Q: The target is a DUF4426 domain-containing protein from Porticoccaceae: MKNKANWSCLGLLIAALWSAHGAWAEDRPFREFGDYRVYYSAFNSSFVDPDIAATYEIVRGRDRGLINIAVVPMGTMGGRPAQVSGHVSNIFAQRQKLDFFEVREGDAVYYLAPFRFEHEDSLTFNVTVKPAPDLPSYTLSFQKTFYRDR

The starting binder is a nanobody: QVQLQESGGGLVQAGGSLRLSCAASGRTSSLDVMGWFRQAPGKEREFVAAIRLRSGTTYDADSVKGRFAISRDNAKNTVYLQMNSLKPEDTAVYYCAAIIIRPGGNDDIITKYWGQGTQVTVSS

Modelled complex:
Amino acid sequence: MKNKANWSCLGLLIAALWSAHGAWAEDRPFREFGDYRVYYSAFNSSFVDPDIAATYEIVRGRDRGLINIAVVPMGTMGGRPAQVSGHVSNIFAQRQKLDFFEVREGDAVYYLAPFRFEHEDSLTFNVTVKPAPDLPSYTLSFQKTFYRDR
Amino acid sequence: QVQLQESGGGLVQAGGSLRLSCAASGRTSSLDVMGWFRQAPGKEREFVAAIRLRSGTTYDADSVKGRFAISRDNAKNTVYLQMNSLKPEDTAVYYCAAIIIRPGGNDDIITKYWGQGTQVTVSS
Repeated sequence: MKNKANWSCLGLLIAALWSAHGAWAEDRPFREFGDYRVYYSAFNSSFVDPDIAATYEIVRGRDRGLINIAVVPMGTMGGRPAQVSGHVSNIFAQRQKLDFFEVREGDAVYYLAPFRFEHEDSLTFNVTVKPAPDLPSYTLSFQKTFYRDR
Repeated sequence: QVQLQESGGGLVQAGGSLRLSCAASGRTSSLDVMGWFRQAPGKEREFVAAIRLRSGTTYDADSVKGRFAISRDNAKNTVYLQMNSLKPEDTAVYYCAAIIIRPGGNDDIITKYWGQGTQVTVSS
């Protein structure tokens, strides 16, 4: 009961950031591909609720991050199932594969993948999304710096 | 805006040493990282060593660890690569790189500048 409530609260916060607060929705980065918006973010694993981390076996730590990908049809509010893959590289071109797994919160679907980082690590994320079996794959890239002491 | 001038390359016998220099000019006050990459014929450019200019933290590729050392002289906007115990497989064009990392709201902007390269040839 309480674990379900905690997961629902985290899901509401993510959904609220996308839809309920206009200023925050304007700040959420996305790329448009055909009739889809692909929202992306990467963050320190410490932002994940411990109960959610246990449910999905997410390793949390100062040197662990998560990338979130949501594939949202235009004119809708929630992410849909999609094929999501990718990798992350540092400024030295050393790569890590992103092993995405699906997270379901009510009707919404999004994808998380763990990655490791060193202190002051400026990372480039390269993500491939296939929104539906009959559509082409689309690619996006973004960059963010991570700090182990934050 | 940032220009890089490498020097110090040349021909050396295996087991020998060379020291490369890279002087940065232009808008150098915002540089975050300087370093070295190399490219052998028919291969992709690969990382060798780097240094964070403010902290002095250094990074080395496994293939050169213990043999190469990067250092800086911030007063001269210059980094050095001391290459010891050189092997024929170290033969490559060595490129200086300078990197600016700018926070950009939702994501960062990384800008890389490259020198023209200096040849290092290690004969057996």

Where do they meet?

A: No affinity measurements support what follows; structures and outcomes alike are predictions. Numbering is sequential along each chain, not by an antibody scheme.

The target's loop residue I91 lies against the binder's V33, I99 and I110, and its F92 against the binder's F47, A50 and Y59. The binder's R52 pairs with target E120, while CDR3 follows the target strand at Q143 to T145 and reaches target P29 and Y40.

Q: In the binder's CDR3, D107 hydrogen-bonds to target Y40, and I109 grazes target Q143. Should a variant with D107E and I109T bind worse than the start?

A: No, it should bind better, and it becomes the working design. E107 keeps the hydrogen bond and also rests against target F142, while T109 still grazes Q143. Glutamate's extra reach may help, but neither change can be credited alone.

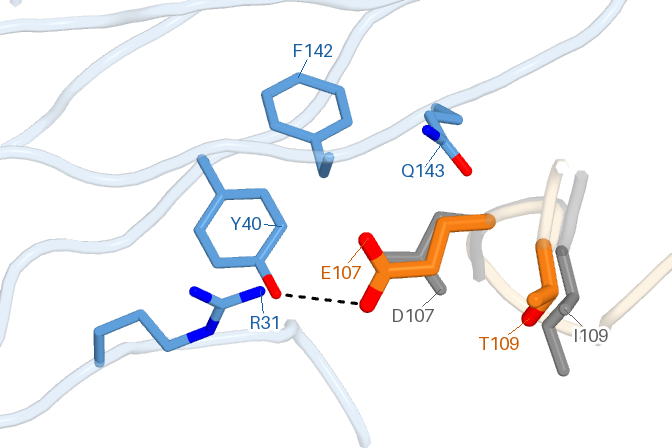
D107E and I109T near target R31, Y40, F142 and Q143, with old side chains gray, new ones orange and target residues blue. Each close-up shows one of several predicted models, with close polar atoms joined by dashes; the discussion ignores those that don't recur across predictions.

Q: R52 in CDR2 forms a salt bridge with target E120 and hydrogen-bonds to its backbone. D108 in CDR3 pairs backbones with target Q143, lies against K144 and hydrogen-bonds to T145. What happens with R52K and D108K?

A: Binding probably deteriorates sharply. No reliable pose emerges. Reversing the charge beside target K144 could be costly, though the two changes cannot be separated here.

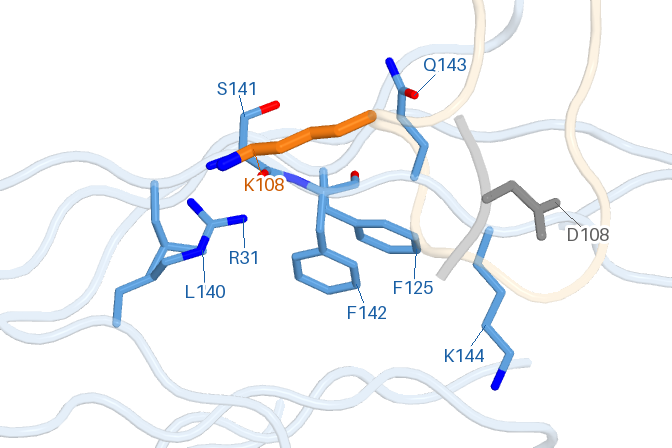
D108K laid onto the earlier pose, near target R31, F142, Q143 and K144.

Q: I101 in CDR3 only brushes target S122 and T145 in the working design. Could I101A weaken the interaction?

A: Yes, it likely weakens it greatly, leaving the binder's placement uncertain. Such light contacts hardly explain that; perhaps isoleucine supports the shape of CDR3.

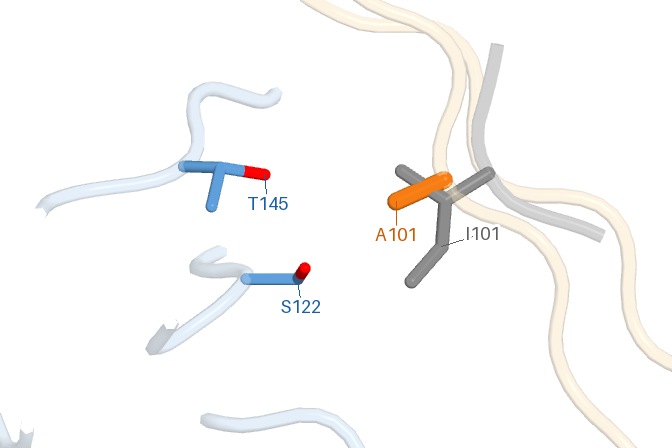
I101A beside target S122 and T145.

Q: What would you expect from D108G, at the binder residue that holds target Q143 to T145?

A: Probably weaker binding. G108 merely skims Q143, and the binder shifts. Its CDR2 gains hydrogen bonds to target E120 and S122, but CDR3 loses contacts with target D27, P29 and I91. Removing the side chain and freeing the backbone may loosen an anchor on the strand.

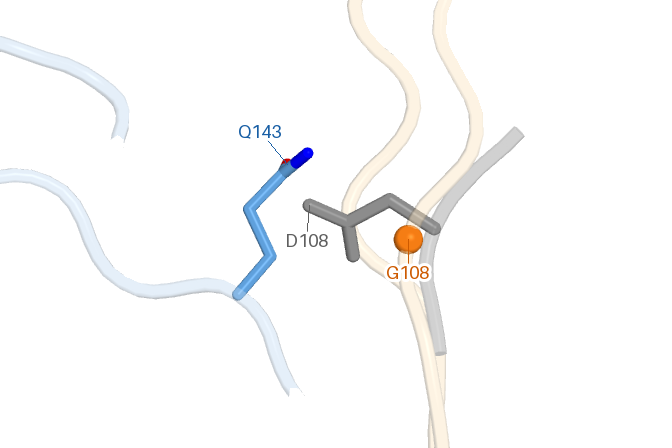
D108G near target Q143, with the old binder laid onto the new pose.

Q: K112 in CDR3 hydrogen-bonds to the backbone of target I91 in the starting design, but now only grazes that residue. Does the K112M variant bind more tightly than the working design?

A: No, predicted binding is much weaker. M112 grazes I91 too, so the contacts don't explain the loss.

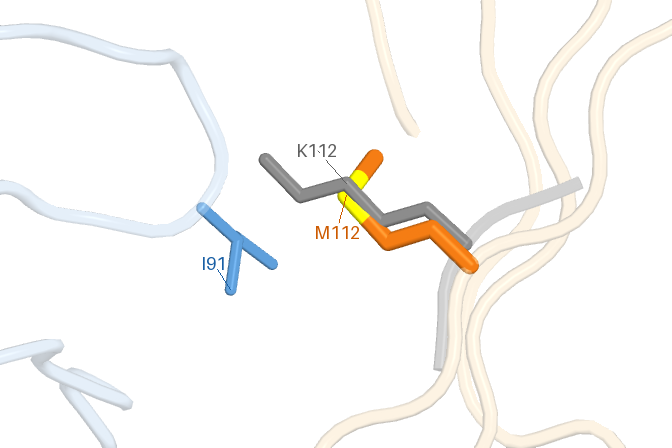
K112M beside target I91.

Q: G105 in CDR3 has no steady target contact, while its neighbor D108 bonds to target Q143 and T145. Do G105L and D108N together improve binding?

A: No, binding is expected to decline steeply, with no dependable pose. Leucine may restrict a turn that needs glycine, or asparagine may lack a useful charge near target K144.

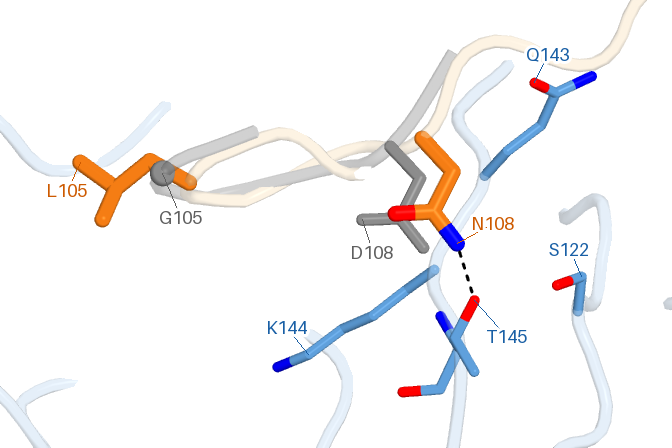
G105L and D108N with target S122, Q143, K144 and T145.

Q: In CDR3, N106 hydrogen-bonds to the backbone of target D27 and rests on P29, while E107 contacts target Y40 and F142. Should N106G with E107D bind worse?

A: Yes, it should bind far worse. G106 only brushes target F142. D107 keeps both contacts and adds a salt bridge to target R31, and CDR2 gains hydrogen bonds to target E120 and S122. However, binder I110 loses its contact with target S122 and its backbone bond to Q143. The new polar contacts apparently cannot replace CDR3's earlier hold.

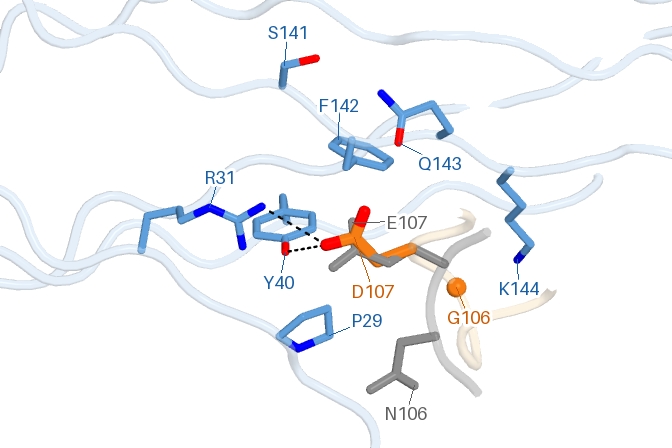
N106G and E107D among target P29, R31, Y40 and F142.

Q: I99 in CDR3 sits against target I91. What happens when the binder carries I99M?

A: Binding probably deteriorates badly, and the binder cannot be placed with confidence. Methionine is also hydrophobic, so its flexible, unbranched shape may be the problem.

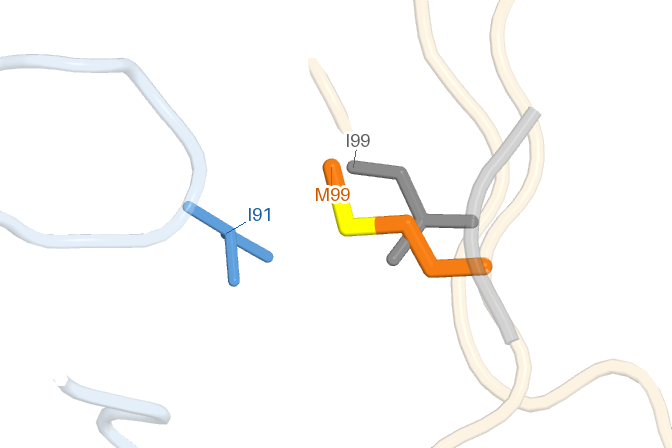
I99M beside target I91.

Q: Binder R52 pairs with target E120. I110 in CDR3 lies against target I91, S122 and Q143, and its backbone hydrogen-bonds to Q143. Could R52Y with I110P weaken the interaction?

A: Yes, it likely weakens it severely. There is no trustworthy pose to inspect, but tyrosine cannot form the salt bridge, and proline constrains the backbone and removes its amide hydrogen. Either could be responsible.

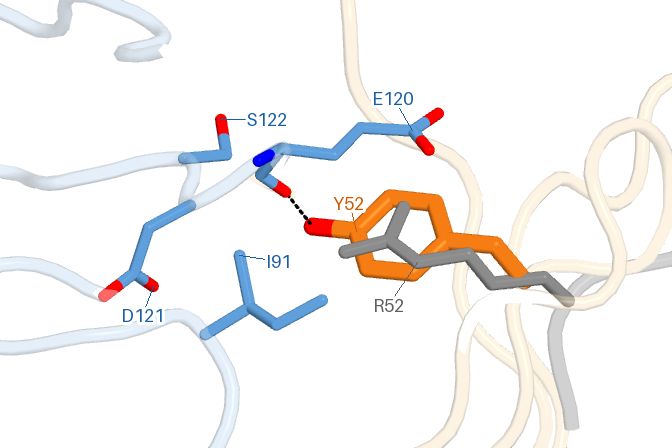
R52Y near target I91, E120, D121 and S122.

Q: Returning to binder I99 and its contact with target I91, what would you expect I99W to do?

A: Probably strengthen binding, so it joins the working design. W99 lies against both I91 and F92 of the target. A broad, rigid ring may cover this hydrophobic loop in a way that flexible methionine cannot.

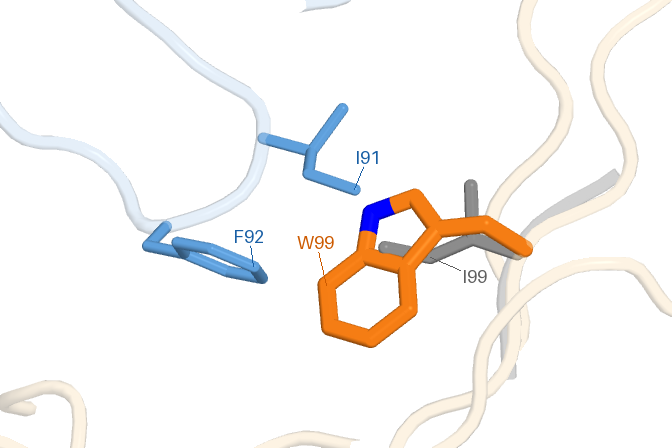
I99W beside target I91 and F92.

Q: Binder I101 has shown only light contact with target S122 and T145. Does the I101Y variant bind more tightly?

A: No, modelled binding is far weaker, and the pose is unresolved. Since alanine also fares poorly, this position may need isoleucine's particular size and shape to support the loop.

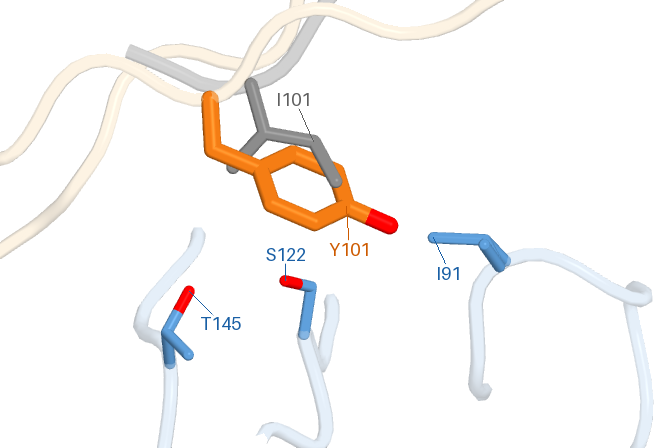
I101Y near target I91, S122 and T145.

Q: Binder R52 still has its salt bridge and hydrogen bond to target E120. Does R52K on its own improve binding?

A: No, binding is predicted to decline. K52 keeps those interactions and adds a hydrogen bond to the backbone of target H119, so the contacts offer no clear cause. Arginine's flat, spread-out charged group may fit better.

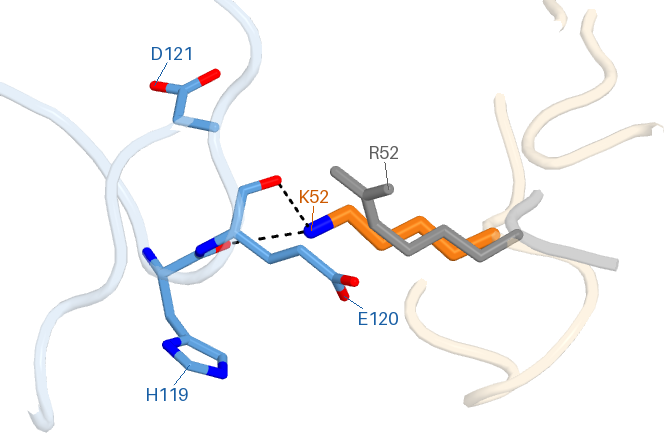
R52K beside target H119, E120 and D121.

Q: Binder I110 touches target I91, S122 and Q143. Should the I110W variant bind worse than the working design?

A: Yes, it should bind much worse. W110 still meets I91 and Q143, but loses S122 and the backbone hydrogen bond. The pose moves: CDR2 gains contacts with target H119, E120 and S122, while binder W99, N106 and E107 lose theirs with target I91, P29 and Y40, respectively. The ring is probably too bulky for this space.

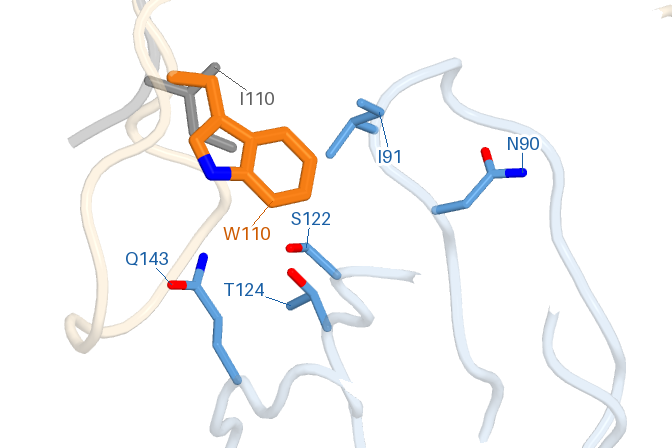
I110W near target I91, S122, T124 and Q143, with the old binder laid onto the new pose.

Q: P103 in CDR3 makes no lasting contact with the target. What happens with P103K?

A: Binding probably improves, and the change enters the working design. K103 lies along target T145 and hydrogen-bonds to Y147. Its long side chain seems to extend the interface to a polar group beyond proline's reach.

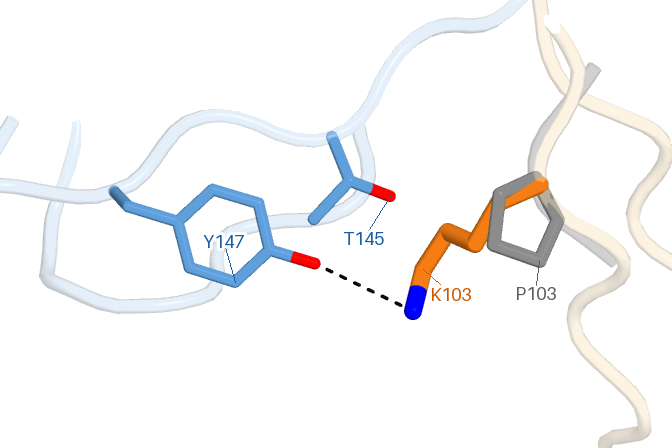
P103K beside target T145 and Y147.

Q: Binder N106 bonds to the backbone of target D27 and rests on P29. Could N106Y weaken the interaction?

A: Unlikely; it should stay similar, and the working design keeps N106. Y106 retains the P29 contact without the hydrogen bond. An aromatic ring against proline may make up the difference.

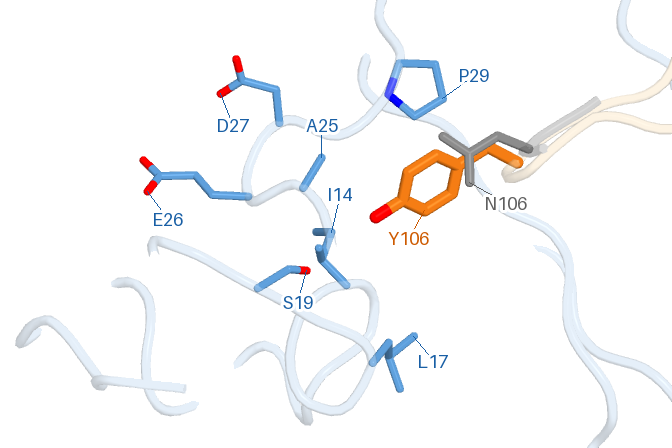
N106Y near target A25, E26, D27 and P29.

Q: Which design comes out best overall?

A: The one carrying I99W, P103K, D107E and I109T, predicted to bind far better than the start: QVQLQESGGGLVQAGGSLRLSCAASGRTSSLDVMGWFRQAPGKEREFVAAIRLRSGTTYDADSVKGRFAISRDNAKNTVYLQMNSLKPEDTAVYYCAAWIIRKGGNEDTITKYWGQGTQVTVSS

Its interface is confidently modelled. In this complex, binder W99 rests on target I91 only, and framework residue F37 joins the group around target F92.

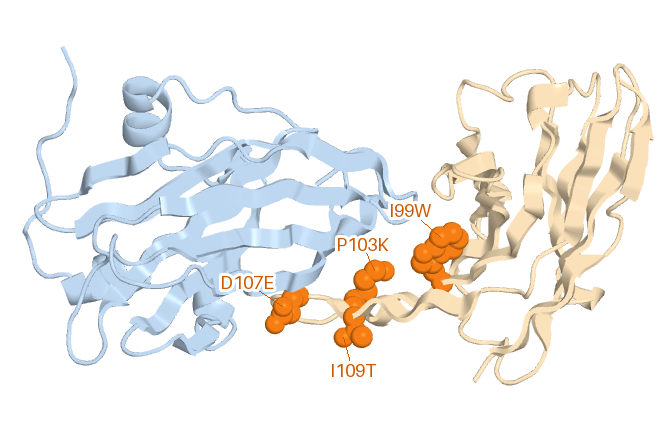
The final complex, with the target pale blue, the binder pale orange and the side chains changed from the start as orange spheres.

Q: What does this target want from a binder?

A: The predictions favor a hydrophobic cover for its loop: binder V33, W99 and I110 against target I91, and binder F37, F47, A50 and Y59 around target F92. Tryptophan does best of the residues tried at 99, whereas 110 prefers the more compact isoleucine.

Around that core, they favor arginine at binder position 52 for target E120, aspartate at 108 for the target's Q143 to T145 strand, and lysine at 103 to reach target Y147. Binder E107 and T109 are supported only as a pair, and 106 accepts asparagine or tyrosine.

They argue against methionine at 99, tryptophan at 110, glycine at 108 and even the conservative lysine at 52. They also favor keeping binder I101 and K112, where the changes tried are costly although both residues scarcely meet the target.